Client: The target is a SUI1 domain-containing protein, with the sequence: MGKNKNKKNIVYSTNPDFNYEYDEDEVEETLPPEEQLLYVSIDRKQRGGKTVVLIEGFVGEEDDLKDLGKLLKSKCGVGGSAKNGEITIQGDKRDKVIEILEKEGYQTKRKGG

The starting binder is: SEEERRRRRIKRLRRRVKKAATAPLDRRHEEILRRFGFSPETRLDLDFAHESIVDAVDDVVDDIFDILFQ

Computed backbone of the complex, before any changes:
């Protein structure tokens, strides 16, 4: 519903430029860290027994998600991925990840416990 | 504002360029994983290696955009 009320109001005449000219691309604006709650968990089952930290609940653009992922990988000194609103960090790094996220201003919650 | 709209268009273009540059890499990576029966541990290592390659491409695109639109 929200898209049909694009703020581009036409005062005198209706422009028939067609509706799909407004906000055709869905761009999710990244929330400030203080407005986000990130869920942090350890995952051992689906990754061949290797331990990874899973970060979920990010609200924002994929580029910003990837920037956060790069920060976490760099500070933890390990590999990982950032895709589809989720970040995966190699290793048993949950406490370190939470520390870094909170230092960046995010609120965190341990999932599964 | 018009400045805000311009920033959003550049940001959207940057994202589209990144997707275009990495989509073939993503497709090939998925095809290799599908074609060969890697252990779950090896698959995880290959996923992380792939993400490092994608990160490098993304960084190059960001550098180019910073030069062009800064």
């Amino acid at each position: 519903m929200g898209k049909n009320k694009n703020k581009k109001n036409i005062v005198y005449s209706t422009n028939p430029d067609f509706n799909y000219e407004y906000d055709e691309d869905e761009v999710e604006e990244t929330l400030p860290p203080e407005e986000q709650l990130l869920y942090v968990s350890i995952d051992r089952k689906q990754r061949g027994g290797k331990t990874v930290v899973l970060i979920e609940g990010f609200v924002g653009e994929e580029d910003d998600l990837k920037d956060l992922g790069k920060l976490l990988k760099s500070k933890c000194g390990v590999g990982g991925s950032a895709k589809n609103g989720e970040i995966t960090i190699q290793g048993d790094k949950r406490d370190k990840v939470i520390e870094i996220l909170e230092k960046e201003g995010y609120q965190t919650k341990r999932k599964g416990g | 504002s018009e400045e805000e709209r311009r920033r959003r268009r550049i940001k959207r273009l940057r994202r589209r360029v990144k997707k275009a540059a990495t989509a073939p890499l993503d497709r090939r990576h998925e095809e290799i994983l599908r074609r060969f029966g890697f252990s779950p541990e090896t698959r995880l290592d290959l996923d992380f290696a792939h993400e490092s390659i994608v990160d490098a491409v993304d960084d190059v695109v960001d550098d180019i955009f910073d030069i062009l639109f800064q």

Consultant: Every structure and binding outcome here is a computed prediction, and none is measured in an assay.

Client: Is a binder with p.Arg5Glu, p.Arg14Tyr and p.Asp55Trp expected to keep, gain or lose binding?

Consultant: Likely to lose binding. Binder Asp55, on helix 2, lies against target Lys70 and forms a salt bridge with target Lys73. On binder helix 1, Arg14 only grazes target Asp63 and Arg5 has no lasting contact. The variant has no reliable pose, perhaps because tryptophan puts uncharged bulk beside those lysines. The start remains the running best.

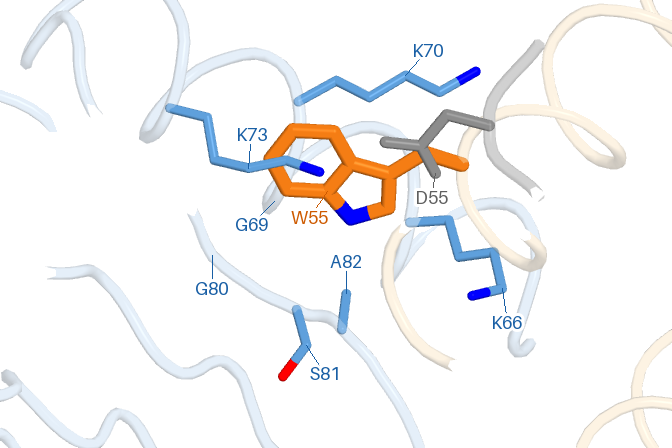
p.Asp55Trp is overlaid on the earlier pose near target Lys70 and Lys73, with the old side chain gray, the new orange and target residues blue. Only one of the repeated predictions is pictured each time, with dashes for its possible hydrogen bonds; the text counts only contacts that most of the models share.

Client: Rate p.Glu41Asp, p.Leu44Tyr and p.Glu51Met: helps, hurts, or neutral?

Consultant: Predicted to hurt. On binder helix 2, Glu41 touches target Lys50, Leu44 rests against target Arg47 and Lys50, and Glu51 pairs with target Lys66. Tyrosine may crowd the target loop, and methionine cannot form a salt bridge, but the variant's placement is too uncertain to tell.

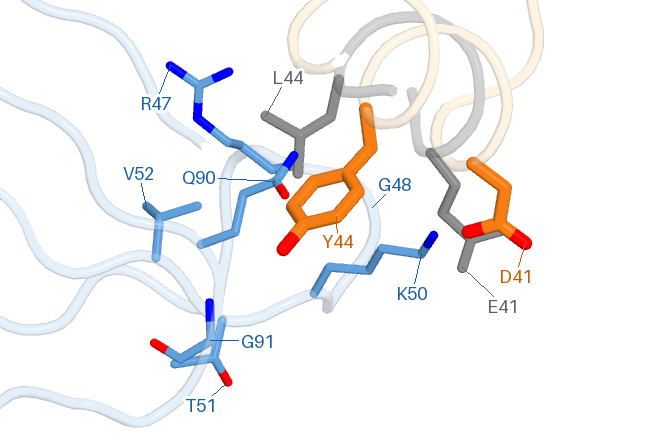
p.Leu44Tyr and p.Glu41Asp appear with target Arg47, Gly48 and Lys50.

Client: Tag p.Arg14Ala, p.Phe48Pro and p.Asp59Thr: better, worse, or tie?

Consultant: Worse, by prediction. Binder Phe48, on helix 2, covers target Gly79, Gly80, Thr88 and Gln90, where the glycines leave room for a flat ring. No convincing complex emerges for the variant. Proline may distort the helix, while threonine gives up binder Asp59's salt bridge to target Lys70.

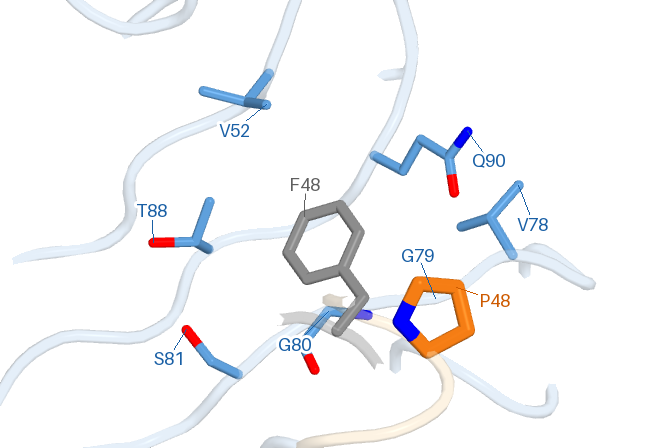
p.Phe48Pro is overlaid on the earlier pose beside target Gly79, Gly80 and Gln90.

Client: What is expected for binding with p.Arg12Thr, p.Glu41Asp and p.Phe48His?

Consultant: A likely loss. Binder Arg12 only brushes target Asp25, so the helix 2 substitutions are the stronger suspects. Histidine is smaller and more polar than phenylalanine, and aspartate has less reach toward target Lys50. Without a dependable pose, that is inference.

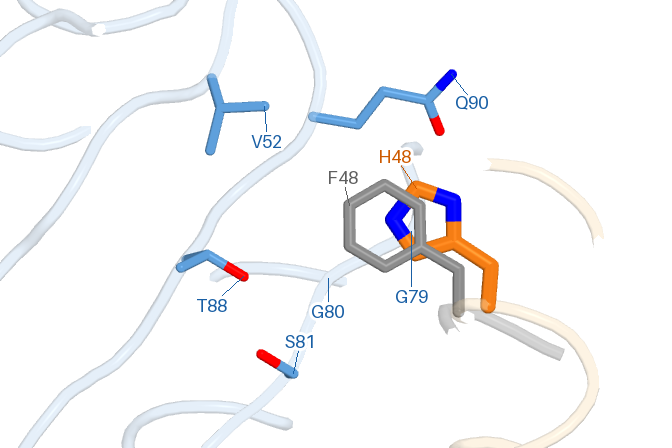
p.Phe48His appears with target Gly79, Gly80, Thr88 and Gln90.

Client: Does combining p.Lys11Tyr, p.Arg12Asp and p.Arg15His help, hurt, or neither?

Consultant: It hurts predicted binding. On binder helix 1, Lys11 forms a salt bridge with target Glu61 and Arg15 leans on target Val27. The variant cannot be placed reliably. Removing positive charge plausibly reduces attraction to these acidic stretches of the target.

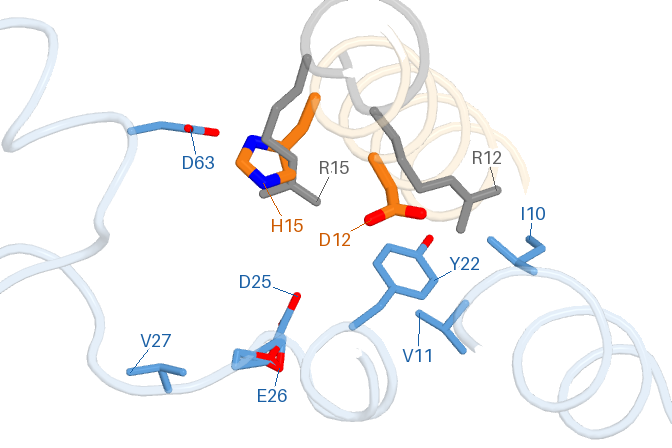
p.Arg15His and p.Arg12Asp appear with target Asp25, Glu26 and Val27.

Client: Better, worse, or tie for p.Glu41Ala, p.Asp55Asn and p.Gln70Asn?

Consultant: Computed to be worse, with no trustworthy pose. Asparagine keeps roughly the shape of binder Asp55 but lacks its charge for target Lys73, and alanine trims the side chain meeting target Lys50. Binder Gln70, at the chain's end, has no stable contact to lose.

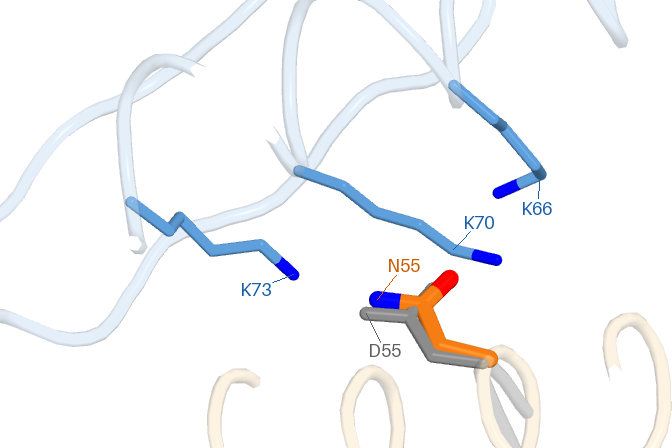
p.Asp55Asn is overlaid on the earlier pose near target Lys66, Lys70 and Lys73.

Client: Should p.Arg5Gln, p.Phe48Gly and p.Val54Ile keep, gain or lose binding?

Consultant: Likely to lose it. Glycine removes the ring covering target Gly79 and Gly80 and tends to loosen helices. That seems more important than enlarging binder Val54, which only skims target Lys66, though the variant's own contacts are unresolved.

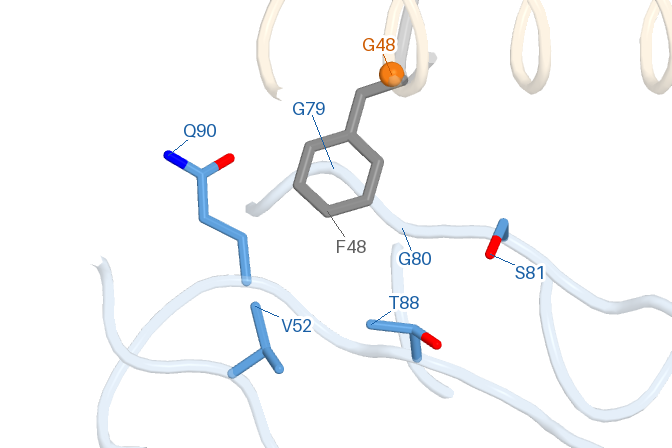
p.Phe48Gly is overlaid on the earlier pose near target Gly79, Gly80 and Thr88.

Client: How do you rate p.Arg16His, p.Phe48Leu and p.Asp58Glu?

Consultant: They are expected to hurt. Binder Arg16 has no regular partner and Asp58 hardly reaches target Lys66, which points toward binder position 48. Leucine is hydrophobic but not flat, so shape may matter there, although no credible pose shows it.

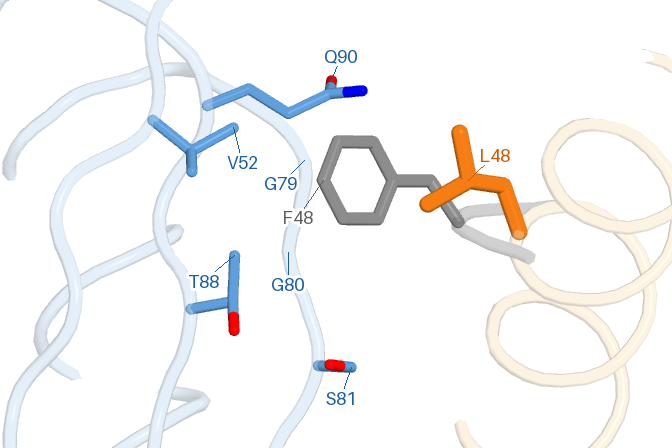
p.Phe48Leu appears with target Val52, Gly80, Thr88 and Gln90.

Client: Which tag fits p.Arg16Gln, p.Asp26Leu and p.Glu41Tyr?

Consultant: Worse, in the prediction. Of these binder positions, only Glu41 consistently meets the target, at Lys50. A bulky ring may suit that loop poorly, but the variant's placement is uncertain and the contacts explain little.

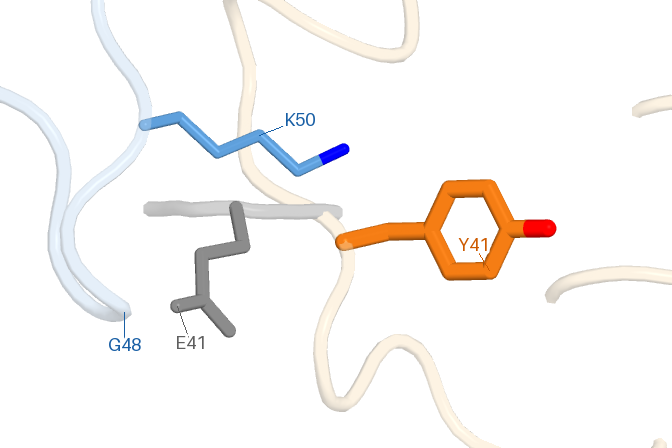
p.Glu41Tyr appears with target Gly48 and Lys50.

Client: Would you expect p.Lys18His, p.Glu41Arg and p.Phe48Glu to keep, gain or lose binding?

Consultant: I would expect a loss. Binder Lys18 forms a salt bridge with target Asp63, which mostly neutral histidine is unlikely to preserve. Arginine may repel target Lys50, and glutamate puts charge where the ring sits. No firm pose results, and the running best is still the start.

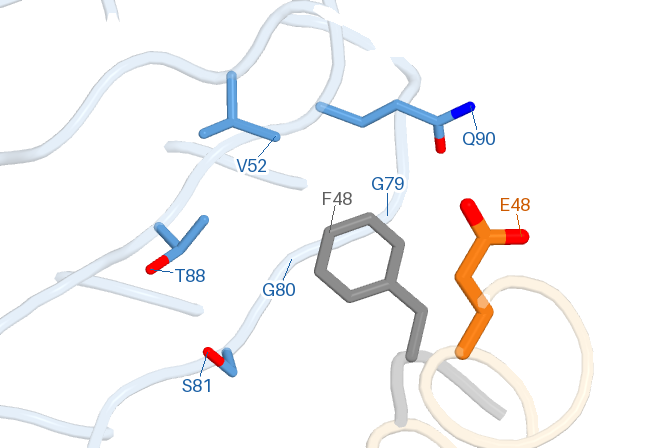
p.Phe48Glu is overlaid on the earlier pose beside target Gly80, Thr88 and Gln90.

Client: Rate p.Glu41Ser, p.His50Phe and p.Glu51Ser: helps, hurts, or neutral?

Consultant: Predicted to help greatly. Binder Ser41 stays against target Lys50 and adds a hydrogen bond to it. Binder Ser51 gives up glutamate's salt bridge with target Lys66, still touches target Ser81, and hydrogen-bonds to target Lys73 and the Gly80 backbone. Binder Asp58 now pairs with target Lys66.

Small hydroxyl side chains may let helix 2 settle more snugly. Binder Phe50, like the histidine before it, makes no persistent contact, but the credit cannot be divided. All three substitutions carry forward in the new running best.

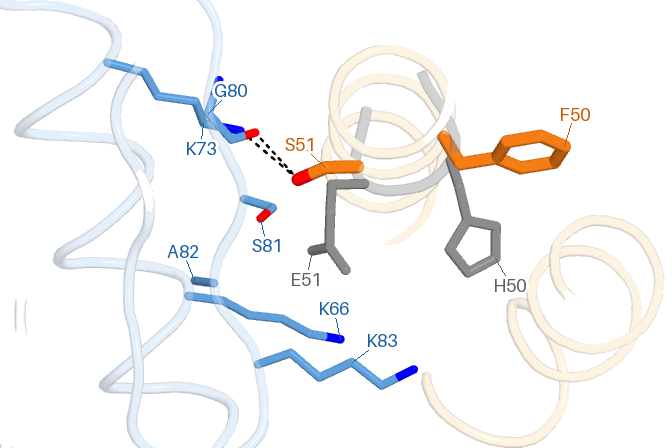
p.Glu51Ser and p.His50Phe appear with target Lys73, Gly80 and Ser81.

Client: Against that running best, tag p.Ser41Glu, p.Phe48Trp and p.Ser51Asp.

Consultant: Worse, as modelled. Binder Glu41 trades serine's hydrogen bond for a salt bridge to target Lys50. Binder Trp48 extends onto target Val52 and Ser81 and hydrogen-bonds to target Thr88. Binder Asp51 pairs with target Lys73, while its backbone partner switches from target Gly80 to Ala82. These contacts look reasonable and do not explain the decline.

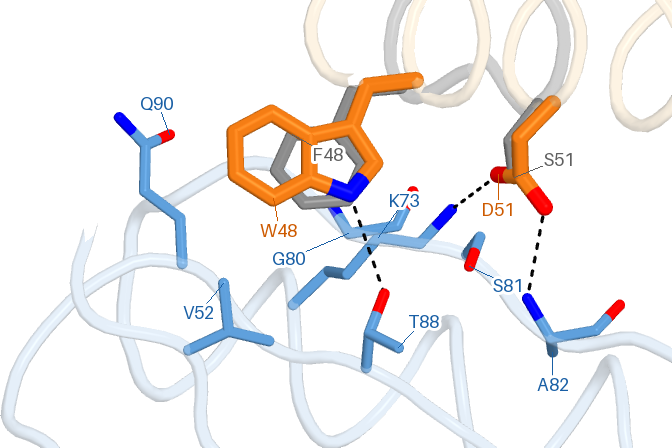
p.Phe48Trp and p.Ser51Asp appear with target Val52, Lys73, Ala82 and Thr88.

Client: Is binding likely to hold, rise or fall with p.Pro40Ala, p.Ser41Ala and p.Ser51Gln?

Consultant: Likely to fall. Binder Ala40 rests on target Arg47, which proline only grazes, but binder Leu44 loses its contact there. Binder Ala41 still touches target Lys50, and Gln51 target Ser81, yet the serines' hydrogen bonds are gone. That suggests simple contact is a poor replacement for them.

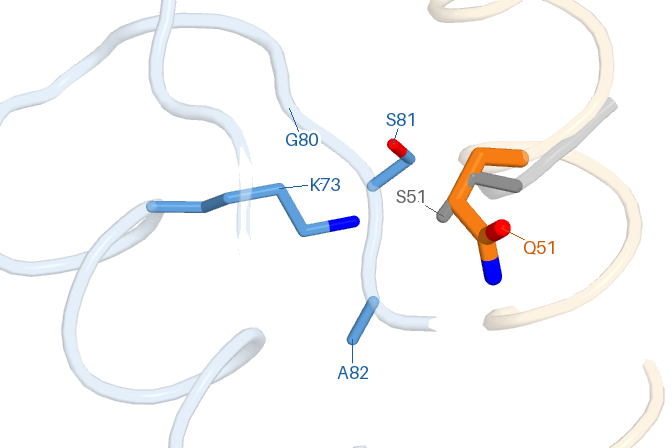
p.Ser51Gln appears with target Lys73, Gly80 and Ser81.

Client: Do p.Arg8Leu, p.Arg15Met and p.Asp55Glu help, hurt, or neither?

Consultant: They are computed to hurt. In the running best, binder Arg15 forms a salt bridge with target Glu61, whereas methionine lies against target Asp63. Binder position 8 stays without a stable partner. Binder Glu55 keeps aspartate's contacts, but the pose shifts, breaking the links from binder Ser51 to target Lys73 and binder Asp58 to target Lys66. Either the lost charge or the longer acid could be responsible.

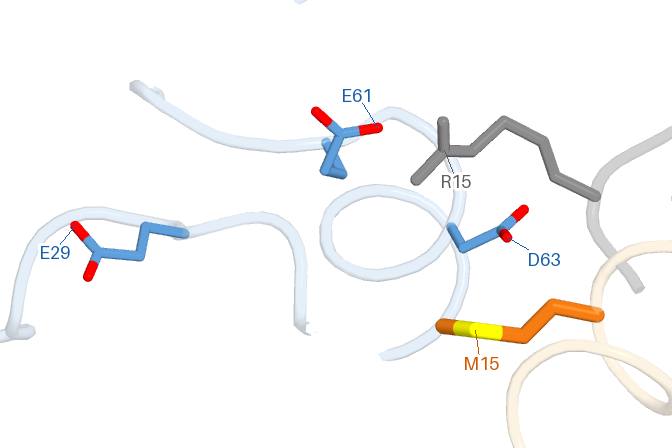
p.Arg15Met appears with target Glu29, Glu61 and Asp63.

Client: Better, worse, or tie for p.Lys11Arg, p.Arg15Tyr and p.Asp55Gln?

Consultant: Far worse, by prediction. Binder Lys11 and Arg15 both pair with target Glu61. Arginine preserves the charge at binder position 11, but tyrosine removes it at 15, and glutamine cannot keep the salt bridge to target Lys73. Losing charge pairs on both helices may be why no reliable pose remains.

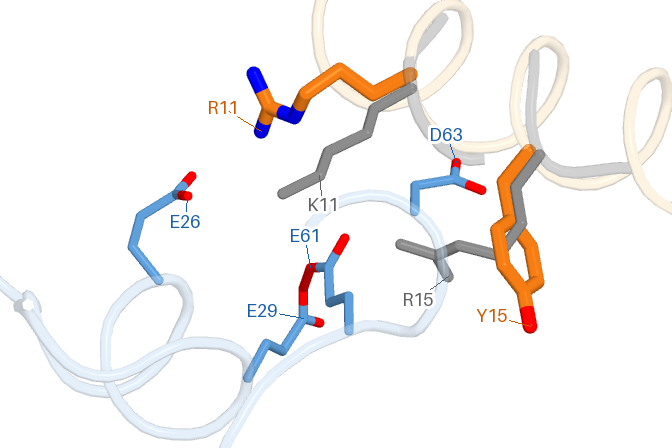
p.Arg15Tyr and p.Lys11Arg are overlaid on the earlier pose near target Glu61 and Asp63.

Client: What is the binding forecast for p.Arg14Lys, p.Ser41Glu and p.Ser51Gln?

Consultant: A large predicted loss, with no convincing placement. Binder Arg14 has no lasting contact in the running best, so suspicion falls on replacing the serines. Longer side chains may not reproduce their close hydrogen bonds to target Lys50, Lys73 and Gly80.

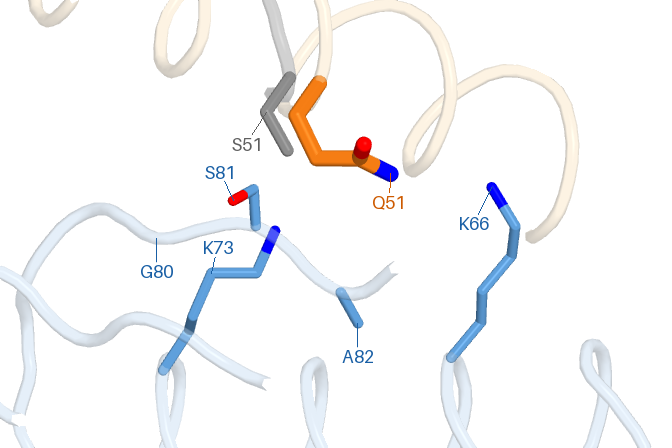
p.Ser51Gln appears with target Lys66, Lys73, Gly80 and Ser81.

Client: How do p.Ser41Gln, p.Phe48Tyr and p.Ser51Leu rate?

Consultant: They are expected to hurt badly. Leucine's side chain cannot hydrogen-bond to target Lys73 or Gly80, glutamine lengthens the residue facing target Lys50, and tyrosine adds a hydroxyl that the glycine patch may not accommodate. The complex is too uncertain to separate these effects.

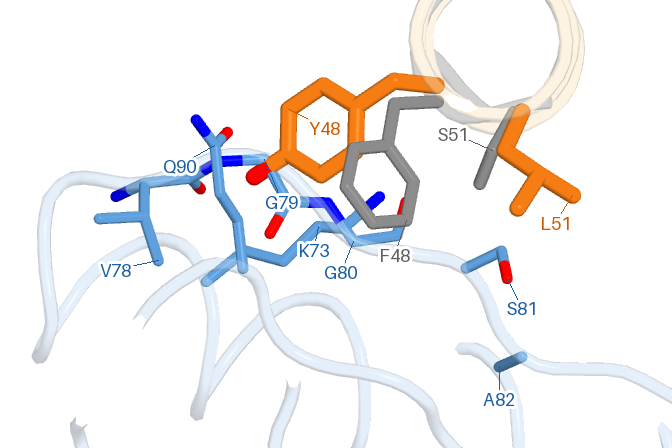
p.Phe48Tyr and p.Ser51Leu are overlaid on the earlier pose near target Lys73, Gly79 and Gly80.

Client: Tag the step with p.Arg15Tyr, p.Lys18Tyr and p.Ser51Thr.

Consultant: Far worse, as computed, and without a dependable pose. Tyrosine cannot replace binder Arg15's salt bridge to target Glu61. Binder Lys18 has no fixed partner in the running best, though its charge may matter. Threonine keeps serine's hydroxyl, but its extra methyl could crowd target Gly80 and Ser81. The running best is unchanged.

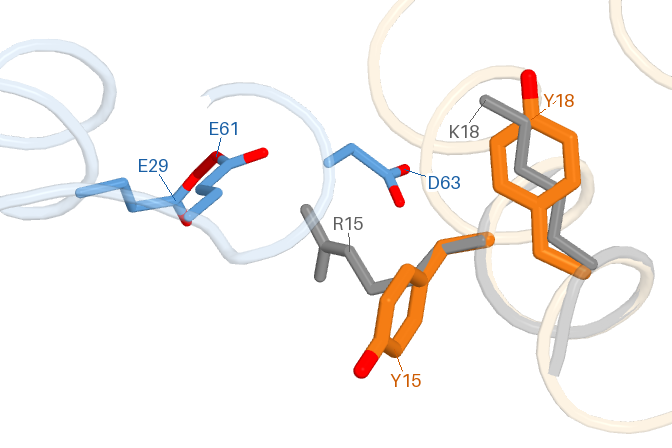
p.Arg15Tyr and p.Lys18Tyr are overlaid on the earlier pose near target Glu29, Glu61 and Asp63.

Client: Are p.Asp47Glu, p.Ser52Asn and p.Asp58Arg expected to keep, gain or lose binding?

Consultant: Likely to gain binding, by a large margin. All sit on binder helix 2. Where Asp47 only brushes target Ser81, the longer Glu47 hydrogen-bonds to it and forms a salt bridge with target Lys83. Binder Asn52 hydrogen-bonds to target Lys73, whereas serine has no consistent partner.

Binder Arg58 gives up aspartate's salt bridge with target Lys66 but still lies against it, pairs with target Asp63 and Asp67, and hydrogen-bonds to the Asp63 backbone. Added reach, with a charge reversal toward those acids, plausibly explains the gain, though no substitution is isolated. All three carry forward.

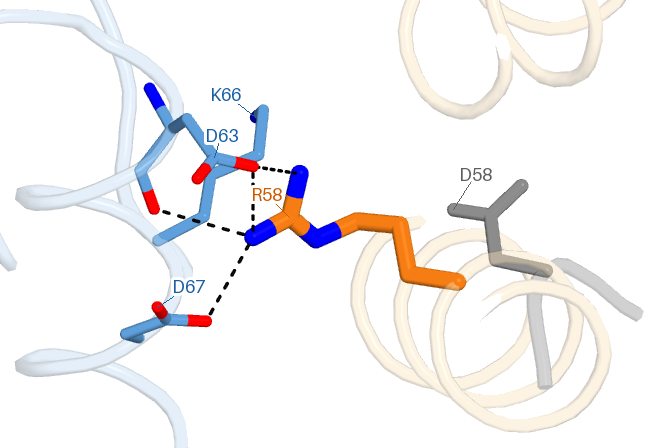
p.Asp58Arg appears with target Asp63, Lys66 and Asp67.

Client: Which design is best overall?

Consultant: The one combining p.Glu41Ser, p.Asp47Glu, p.His50Phe, p.Glu51Ser, p.Ser52Asn and p.Asp58Arg. It is predicted to bind far better than the start, with a confidently modelled interface. Its sequence is: SEEERRRRRIKRLRRRVKKAATAPLDRRHEEILRRFGFSPSTRLDLEFAFSNIVDAVRDVVDDIFDILFQ

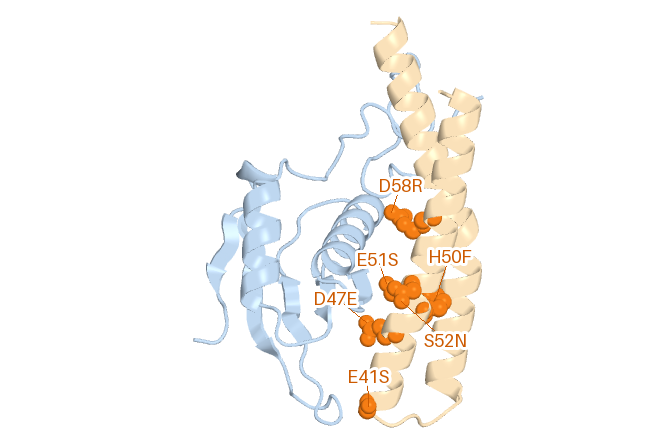
The final complex shows the target in pale blue and the binder in pale orange, with side chains that differ from the start as orange spheres.

Client: What does this target want from a binder?

Consultant: The predictions favor a helix that sets Phe48 on target Gly79, Gly80, Thr88 and Gln90, and Leu44 against target Lys50 and Val52. Nearby they favor small hydrogen-bonding side chains: binder Ser41 for target Lys50, and binder Ser51 for target Lys73 and Gly80, with binder Asn52 also engaging that lysine.

Around these, they favor matched charges. Binder acids Asp45, Glu47, Asp55 and Asp59 meet target Lys50, Lys83, Lys73 and Lys70, respectively. Binder Arg15, Lys18 and Arg58 serve the acidic patch of target Glu61, Asp63 and Asp67.

Because the substitutions come in groups, lessons about single positions are inferences. With that caution, the predictions argue against replacing binder Phe48, even with another aromatic, enlarging Ser41 or Ser51, removing Arg15's charge, or neutralizing or lengthening Asp55.